Nanobody replacements against a winged helix-turn-helix regulator

The target is a winged helix-turn-helix transcriptional regulator from Methanobrevibacter sp., possibly one domain of it: MNVNTQLNNFPIDNVVQLIRKKWVVQIINDLFFGKTRFHEFKENRPKLSNRVLSSCLKDMEENGLINRIVDRYDKKNVRYYLTEKGQALNKIIYEMAIFSVDNENYTDQTKTELKSVFREKLL

The starting nanobody, numbered sequentially along its chain, is: QVQLVESGGGLVQPGGSLRLSCAASRSTVSIIMMGWYRQAPGKERESVASHNNFGFTDYADSVKGRFTISRDNAKNTVYLQMNSLKPEDTAVYYCTTLLDGSRELSWGQGTQVTVSS

Here is the predicted structure of the unmutated complex.
């Protein structure tokens, strides 16, 4: 099987299906920035309902992007962590962030500072 | 599965310091997070500190500013620097890990920390 055949069958669609659903990219970014709790994912997102967030997190878990951990000694302590598969999206999230920064009307100093933060957290 | 070996516990006076360490055995499954729990006599275990693969840390409110967790990925080892120790910090301290794909933590055997005059 040659390279041209592999390119015609390249499963980019599989990656698109993982990240195109509403809120998935935003939650993955939150996880890279240290958020681990349900209420943290809702901060500054008034349009994100509990029902939608629960559905999104369940889907992400089923697709192998996150681990959902319930502490057996504190059942109220539910946390979410990226799996190894989820962590492998770091460069994709980084490039989306760089694109956004470059296409917004920031000062050059602000762009540099934002890009430095994303480089530190995602690379 | 992973084996965890804790060390560094002991007896210390109030205001003193201790450094706990925990080495994880090599595993075919990635370690996503390493952390510490503690259990004082007659009380339930509680989370103390955690450190994920990206360097993000989380601390219990009771230890913020006094305890620092750090990780050496090359050695699969996590450390807990405990400063300004108080009698209420007396507990068995347990090393924990989260393995990729697991729904529960793996636990070490525990190391005793006693803060007493």
């Amino acid at each position: 099987m040659n390279v041209n055949t592999q390119l015609n069958n390249f499963p980019i669609d599989n990656v698109v299906q993982l990240i195109r659903k509403k809120w998935v990219v935003q939650i993955i970014n939150d996880l890279f920035f240290g958020k681990t709790r349900f209420h943290e994912f809702k901060e500054n997102r008034p349009k994100l309902s509990n029902r939608v967030l629960s559905s999104c997190l369940k889907d992400m878990e089923e697709n192998g992007l996150i681990n959902r951990i319930v502490d057996r000694y504190d059942k109220k302590n539910v946390r979410y962590y990226l799996t190894e598969k989820g962590q492998a999206l770091n460069k994709i999230i980084y490039e989306m962030a760089i694109f956004s920064v470059d296409n917004e009307n920031y000062t050059d100093q602000t762009k540099t500072e934002l890009k430095s933060v994303f480089r530190e957290k995602l690379l | 599965q992973v084996q965890l070996v804790e060390s560094g516990g002991g007896l210390v006076q109030p205001g003193g310091s201790l450094r706990l360490s925990c080495a994880a055995s090599r595993s075919t499954v990635s370690i996503i997070m390493m952390g510490w729990y503690r259990q004082a006599p007659g009380k339930e275990r509680e989370s103390v500190a955690s450190h994920n693969n990206f360097g993000f840390t989380d601390y219990a409110d009771s230890v913020k500013g006094r305890f620092t967790i750090s990780r050496d990925n090359a050695k699969n080892t996590v450390y807990l620097q405990m400063n300004s120790l108080k009698p209420e910090d007396t507990a068995v301290y347990y090393c924990t890990t989260l393995l990729d794909g697991s729904r529960e933590l793996s636990w070490g055997q525990g190391t005793q920390v006693t803060v007493s005059s």

All structures are computed, and calculation rather than measurement decides whether a replacement strengthens, weakens or maintains binding.

Q: What happens when the starting nanobody receives D58S in CDR2 and D100P in CDR3?

A: The pair is disfavored by the calculation. Neither version settles into a reliable position on the target, so contacts cannot explain the difference. The starting sequence remains the working design.

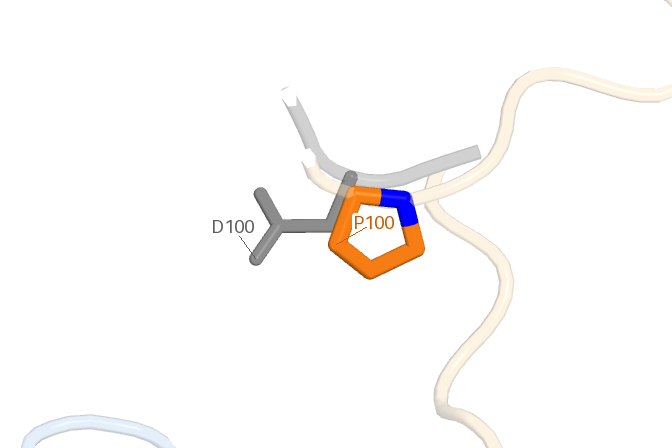
D100P, with the old binder laid onto the new pose and no target residue near enough to draw; close-ups show old side chains in gray, new ones in orange and target residues in blue. Here and below, any dashes link polar atoms that lie close in one sampled model; only those that persist from model to model count as bonds in the text.

Q: How do N52D in CDR2 and S102A in CDR3 fare?

A: They are predicted to strengthen binding, and both enter the working design. A credible pose now appears, although the binder's Asp52 has no consistent partner and its Ala102 only grazes target Asn67, Arg68 and Ile69. Such faint contacts do not reveal which replacement helps.

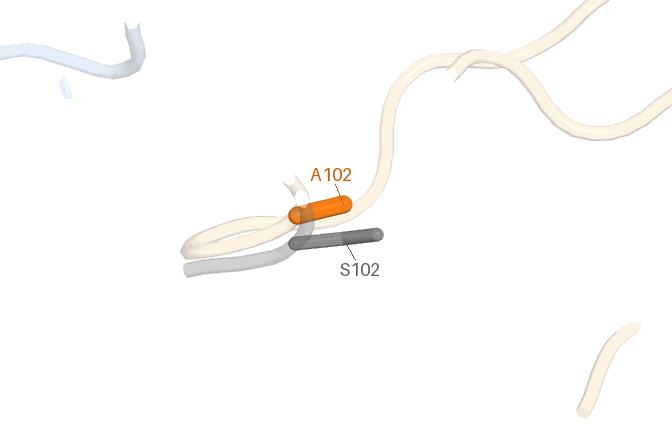
S102A, with no target residue near enough to draw.

Q: What does S30D in CDR1 do?

A: The modelled interface deteriorates sharply. The binder's Ser30 donates a hydrogen bond to target Glu84, and with aspartate there the pose becomes uncertain. A likely reason is that aspartate cannot donate that bond and brings one negative charge up to another.

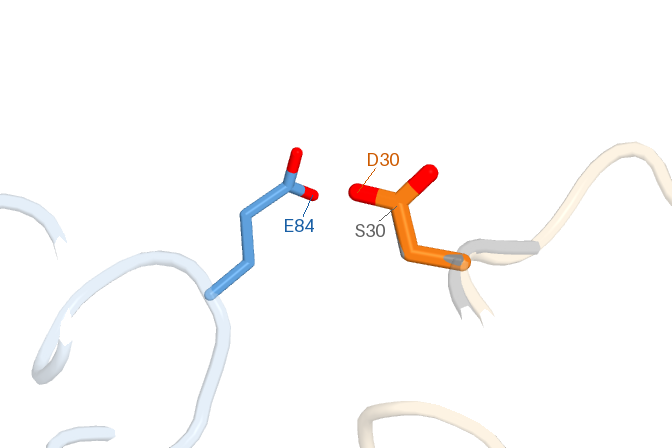
S30D beside target Glu84, with the variant laid onto the earlier design's pose.

Q: What follows from F56Y in CDR2?

A: This step is favored by the calculation and is kept. The binder's Phe56 rests against target Phe33 and Gly34, where a helix gives way to a loop. Tyrosine retains that packing, extends it to target Phe32, and hydrogen-bonds to the Phe32 backbone and to Lys121. The added hydroxyl appears to satisfy polar groups that a plain ring cannot. The binder's Asp58 also gains a salt bridge to target Arg37.

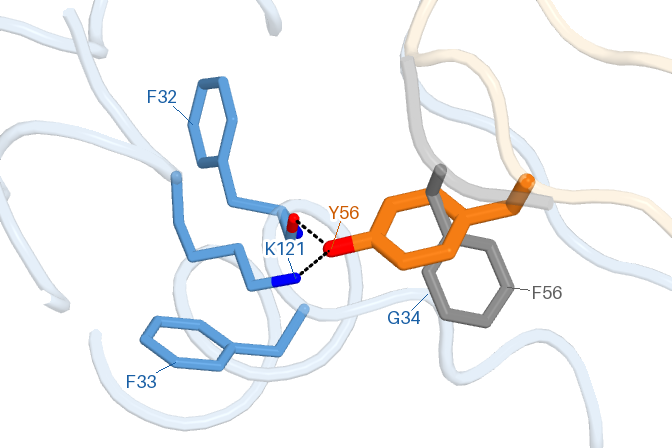
F56Y with target Phe32, Phe33, Gly34 and Lys121.

Q: What if two CDR3 charges are reversed, through D100R and R103E?

A: Binding is predicted to weaken greatly. The binder's Asp100 lies against target Thr83 and Glu84 and hydrogen-bonds to the Glu84 backbone, despite their like charges, while its Arg103 brushes target Arg68 and Ile69. Arginine might seem a natural partner for Glu84, yet the variant has no dependable pose. Either reversal could be responsible.

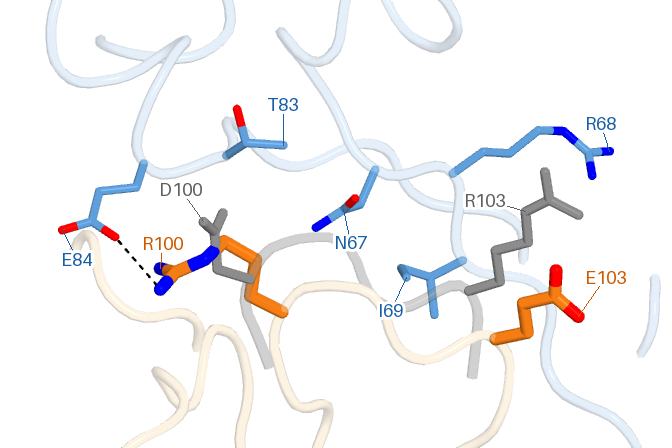
D100R and R103E with target Asn67, Arg68, Ile69, Thr83 and Glu84.

Q: The next step combines V29L in CDR1 with Y56N in CDR2. What is the result?

A: The modelled interface improves, and both replacements are carried forward. Binder position 29 has no lasting target contact before or after. The binder's Asn56 gives up packing on target Phe32 but keeps tyrosine's hydrogen bonds and its contact with Phe33 and Gly34, suggesting that polar bonding matters more here than a ring. The binder's Phe54 gains a backbone hydrogen bond to target Lys121, while some packing on target Asn67, Tyr81 and Leu82 is lost. Credit cannot be assigned to either replacement alone.

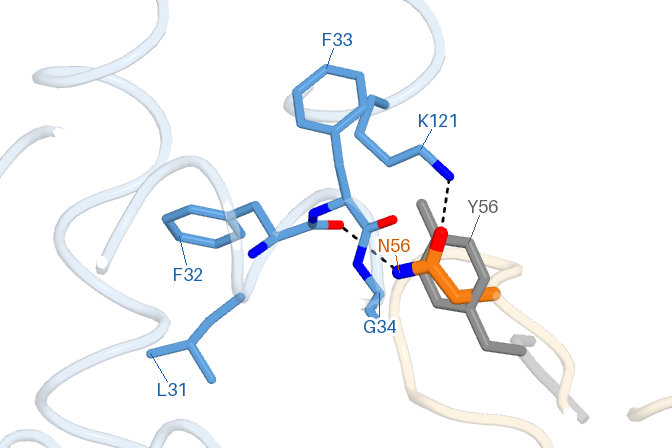
Y56N with target Leu31, Phe32, Phe33, Gly34 and Lys121.

Q: How does the design respond to F54D in CDR2 with L98V in CDR3?

A: The calculation strongly disfavors them. The binder's Phe54 lies against target Phe32 and Gln87; aspartate keeps only the Phe32 contact and loses the backbone bond to Lys121. The binder's Asn53 also loses its hydrogen bond to target Gln87. Valine, like the binder's Leu98, covers target strand residues Ile69 and Tyr81, and it adds Asn67. The charge placed against an aromatic surface is therefore the likelier culprit, though it is not tested alone.

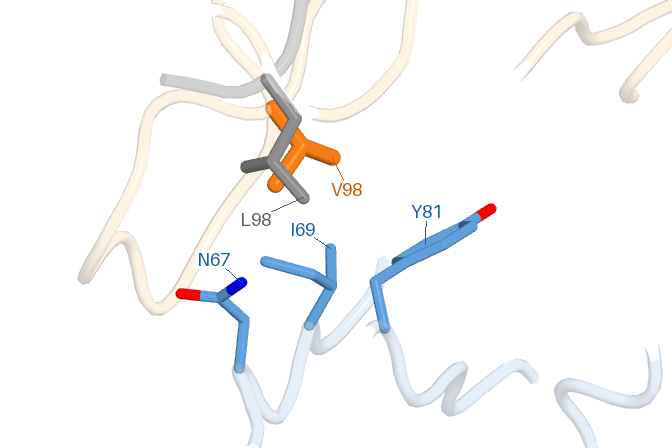
L98V with target Asn67, Ile69 and Tyr81.

Q: What is the effect of D100L in CDR3?

A: It is predicted to weaken binding. Leucine removes the like-charge pairing with target Glu84 and nestles against Thr83, Glu84 and Gln87, but it cannot make aspartate's hydrogen bond to the Glu84 backbone. The pose shifts, and the binder's Ser30 loses its own bond to Glu84. Those polar links seem worth more than the new contacts.

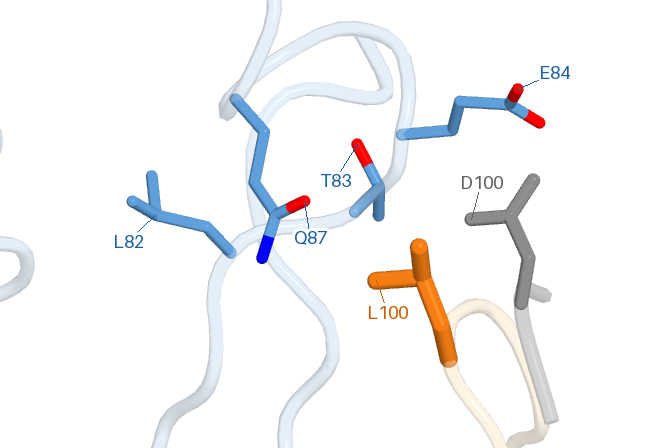
D100L with target Leu82, Thr83, Glu84 and Gln87.

Q: What comes of F54L in CDR2 together with G101Q in CDR3?

A: Predicted binding is about the same, and the working design stands. The binder's Leu54 preserves packing on target Phe32 and Gln87 but lacks the backbone bond to Lys121. Its Gln101 hydrogen-bonds with target Gly64 and Asn67 and touches Thr83, whereas glycine only skims Asn67. Leucine may be an adequate hydrophobic substitute, or gains and losses may cancel.

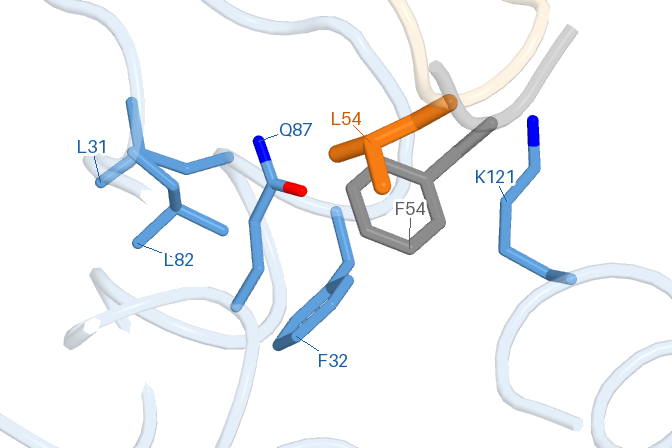
F54L with target Leu31, Phe32, Leu82, Gln87 and Lys121.

Q: What happens with D52F and D58P, both in CDR2?

A: The modelled interface deteriorates badly. In the working design, the binder's Asp58 forms a salt bridge with target Arg79, which proline trades for contact with Gly34. The binder's Phe52 reaches target Tyr81, where aspartate only brushes Leu31 and Gly34. The binder's framework Tyr37 also lets go of target Asp71. Losing the salt bridge is a plausible cause, as is proline's constraint on the backbone.

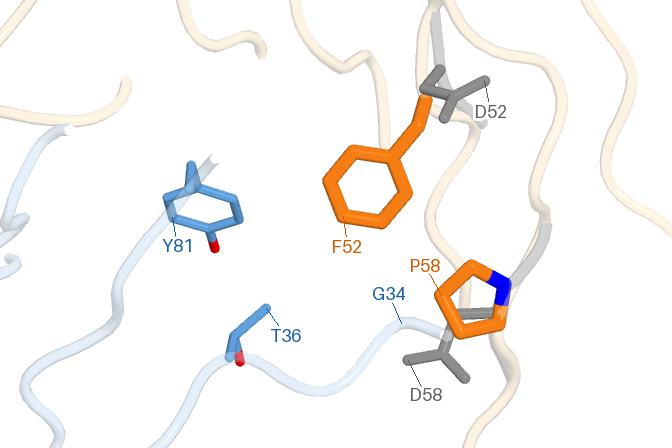
D58P and D52F with target Gly34, Thr36 and Tyr81, the old binder laid onto the new pose.

Q: How do S30R in CDR1 and E104Q in CDR3 compare with the working design?

A: The calculation finds little difference, and neither is adopted. The binder's Arg30 replaces serine's hydrogen bond to target Glu84 with packing, and bonds to Gln87 instead. Its Gln104 hydrogen-bonds to the backbone of target Val70 and Arg72, a stretch that glutamate hardly reaches. Meanwhile, the binder's Tyr37 switches from target Asp71 to Asp74. The contacts are rearranged without a net gain.

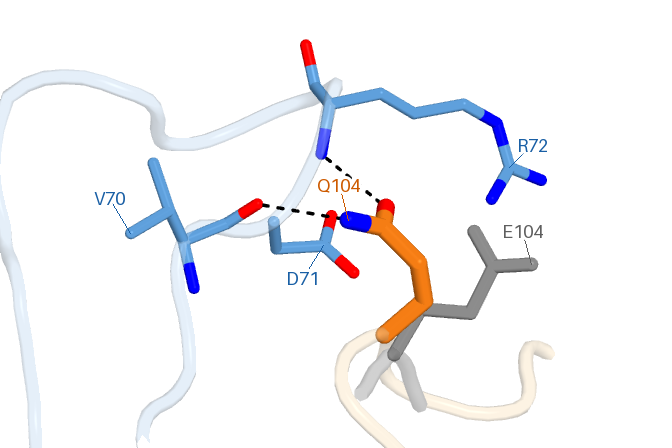
E104Q with target Val70, Asp71 and Arg72.

Q: What do N56V and D58I do in CDR2?

A: A large loss of binding is predicted. The binder's Val56 cannot reproduce asparagine's hydrogen bonds to target Phe32 and Lys121, and sits only loosely by Phe32 and Gly34. Its Ile58 touches target Gly34 but forfeits the Arg79 salt bridge. Both positions seem to need polar groups, although their effects cannot be separated here.

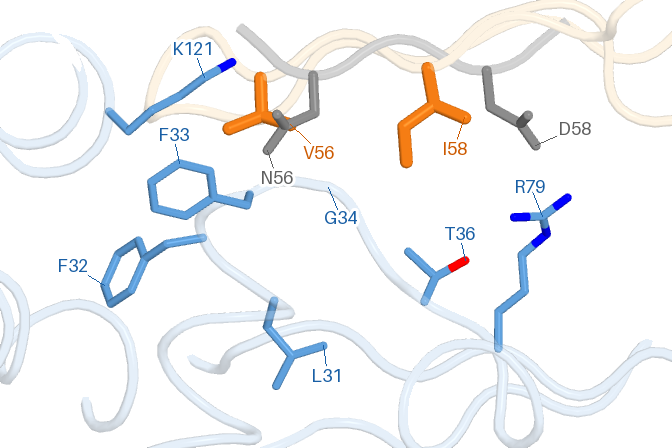
N56V and D58I with target residues including Phe32, Phe33, Gly34, Arg79 and Lys121.

Q: What if E104Q in CDR3 is paired with F54S in CDR2?

A: This combination is heavily disfavored by the calculation. The binder's Ser54 scarcely reaches target Phe32 and Lys121, leaving phenylalanine's packing and backbone bond unreplaced. Its Gln104 merely grazes target Ile69, so the hydrogen bonds it makes alongside S30R evidently depend on context.

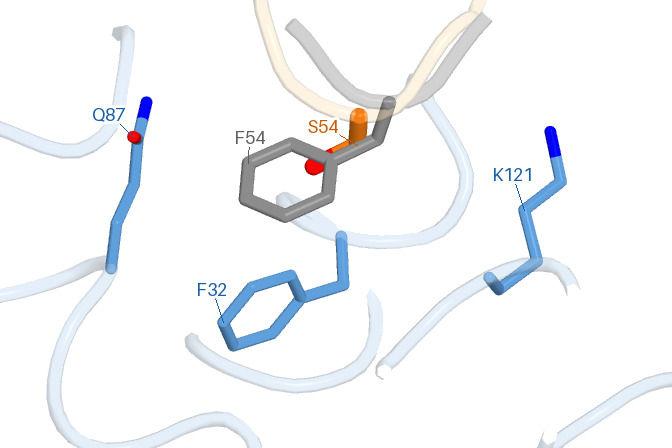
F54S with target Phe32, Gln87 and Lys121.

Q: How does the design take N53P in CDR2 and L98P in CDR3?

A: The modelled interface deteriorates severely, and no trustworthy pose remains. The binder's Asn53 supplies a hydrogen bond to target Gln87, and its Leu98 covers target Ile69 and Tyr81. Proline has neither asparagine's amide nor leucine's reach, and could distort either loop.

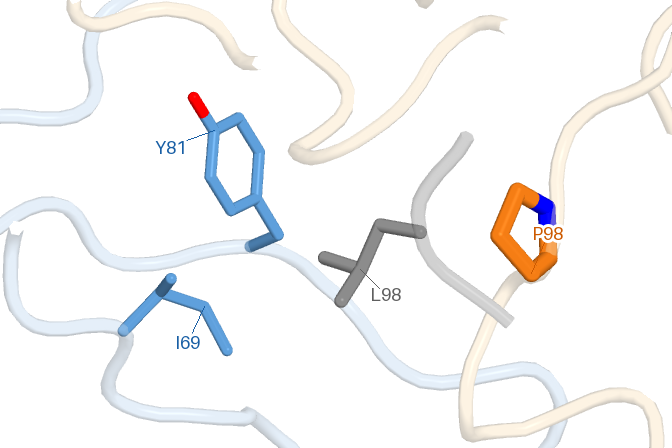
L98P with target Ile69 and Tyr81.

Q: What is the outcome of I32L in CDR1?

A: Predicted binding is essentially unchanged, so the working design keeps Ile32. Both side chains rest on target Thr83, which suggests that this contact tolerates either branching pattern.

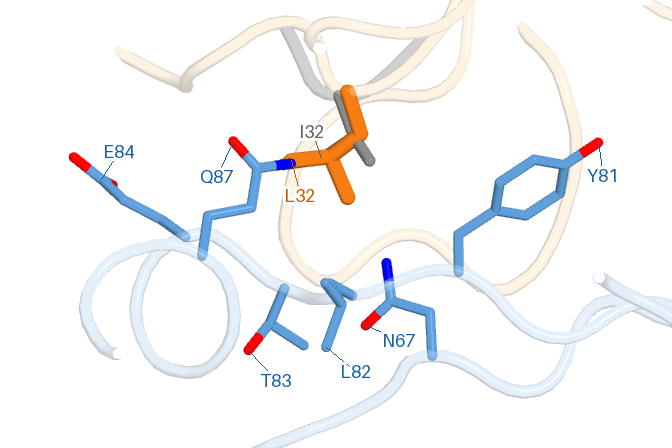
I32L with target residues including Tyr81, Thr83 and Glu84.

Q: What does F54S in CDR2 do by itself?

A: It is predicted to weaken binding, though less than when paired with E104Q. Serine again loses the packing on target Phe32 and Gln87 and the backbone bond to Lys121. This isolates a cost at binder position 54, probably because a small polar side chain leaves the patch uncovered.

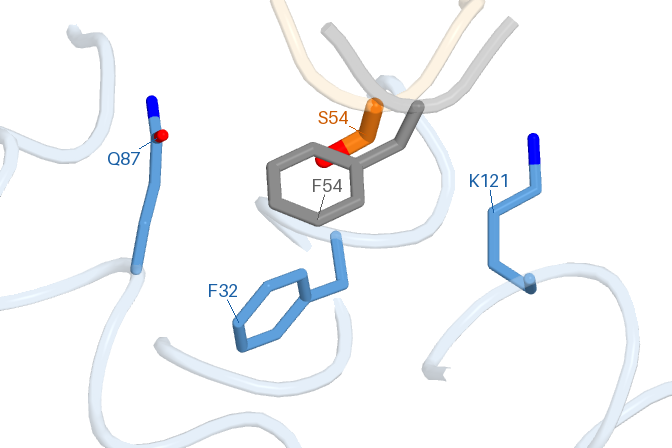
F54S alone, with target Phe32, Gln87 and Lys121.

Q: What results from N56L in CDR2 and G101L in CDR3?

A: The calculation disfavors them by a wide margin. The binder's Leu56 is close to asparagine in size, yet keeps only the contact with target Gly34 and makes no hydrogen bonds. Its Leu101 gains a backbone bond to target Asn67 and packing on Thr83, while its Tyr37 loses target Asp71. The missing amide at binder position 56 is a likely contributor.

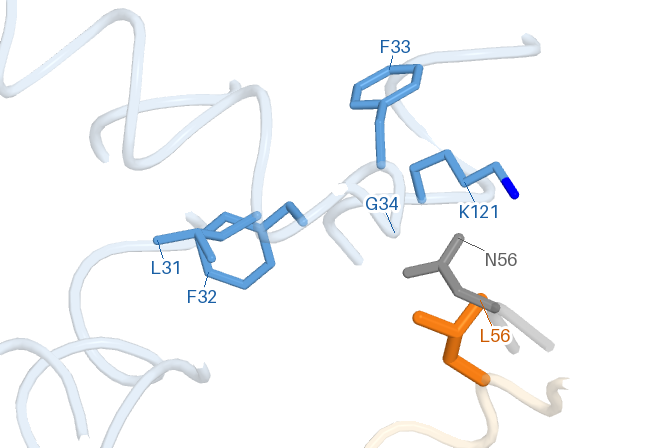
N56L with target Leu31, Phe32, Phe33, Gly34 and Lys121.

Q: How do D100N and E104W, both in CDR3, turn out?

A: Binding is predicted to become much weaker. The binder's Asn100 stays against target Glu84 and removes the like charge, but loses the backbone hydrogen bond. Its Trp104 leans on target Arg72, which glutamate only brushes. The result fits a preference for aspartate at binder position 100, although the bulky tryptophan may share the blame.

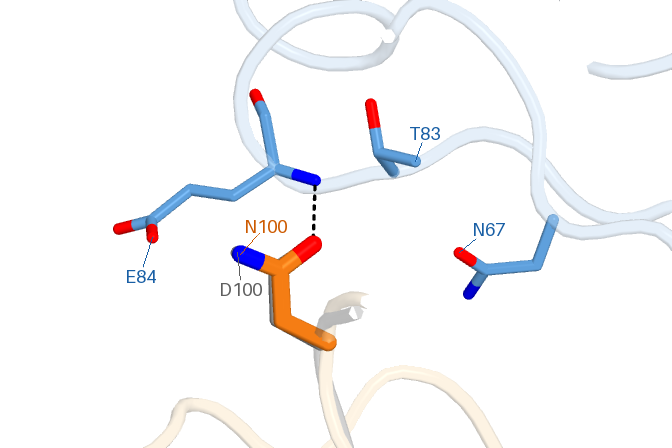
D100N with target Asn67, Thr83 and Glu84.

Q: What happens when N56V in CDR2 accompanies A102G in CDR3?

A: The modelled interface deteriorates markedly, to the point that the binder cannot be placed with confidence. Valine lacks the amide that bonds to target Phe32 and Lys121. The binder's Ala102 has only slight contact with target Asn67 and Ile69, but glycine may loosen the loop, so both could contribute.

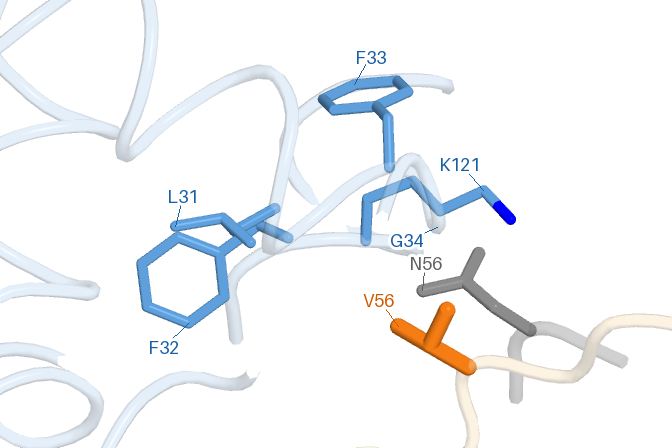
N56V with target Leu31, Phe32, Phe33, Gly34 and Lys121.

The best design overall is the one reached at the sixth step, which differs from the start by V29L, N52D, F56N and S102A. The calculation favors it far above the start and models its interface confidently. Its sequence is: QVQLVESGGGLVQPGGSLRLSCAASRSTLSIIMMGWYRQAPGKERESVASHDNFGNTDYADSVKGRFTISRDNAKNTVYLQMNSLKPEDTAVYYCTTLLDGARELSWGQGTQVTVSS

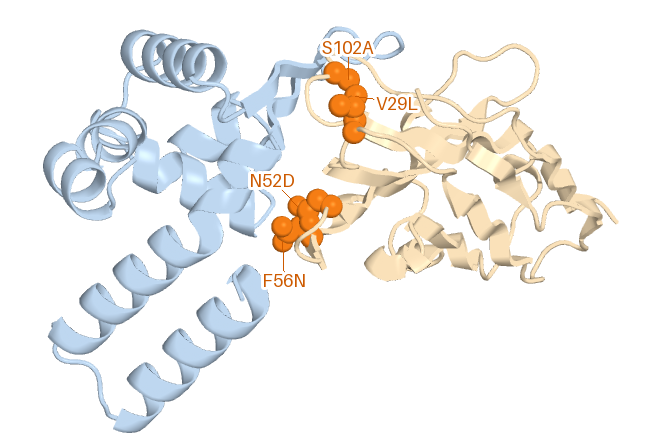
The final complex, with the target pale blue, the binder pale orange and side chains that differ from the start as orange spheres.

Against this target, the predictions favor a CDR2 that combines packing with well-placed polar groups. Binder position 54 suits a sizeable hydrophobic side chain against target Phe32 and Gln87, with phenylalanine established and leucine possibly tolerated. Position 56 suits a side chain that can hydrogen-bond to the target's Phe32 backbone and Lys121, as asparagine and tyrosine do. Nearby, the binder's Asn53 bonds to target Gln87 and its Asp58 pairs with target Arg79.

Around target Glu84, the predictions favor a hydrogen-bond donor such as serine at binder position 30 and aspartate at 100, whose backbone-directed bond seems to outweigh its charge. The binder's Ile32, Met33 and Leu98 provide hydrophobic cover for target Thr83, Tyr81 and Ile69. In the final model, its Arg103 also pairs with target Glu61, its Tyr37 bonds to target Asp71, and its framework Tyr37, Arg45 and Trp107 pack on target Tyr73.

The replacements to avoid in the binder are aspartate at 30, small polar or charged residues at 54, aliphatic residues at 56, loss of aspartate at 58 or 100, and prolines at contact positions. Several of these warnings rest only on paired replacements, and all of them are predictions.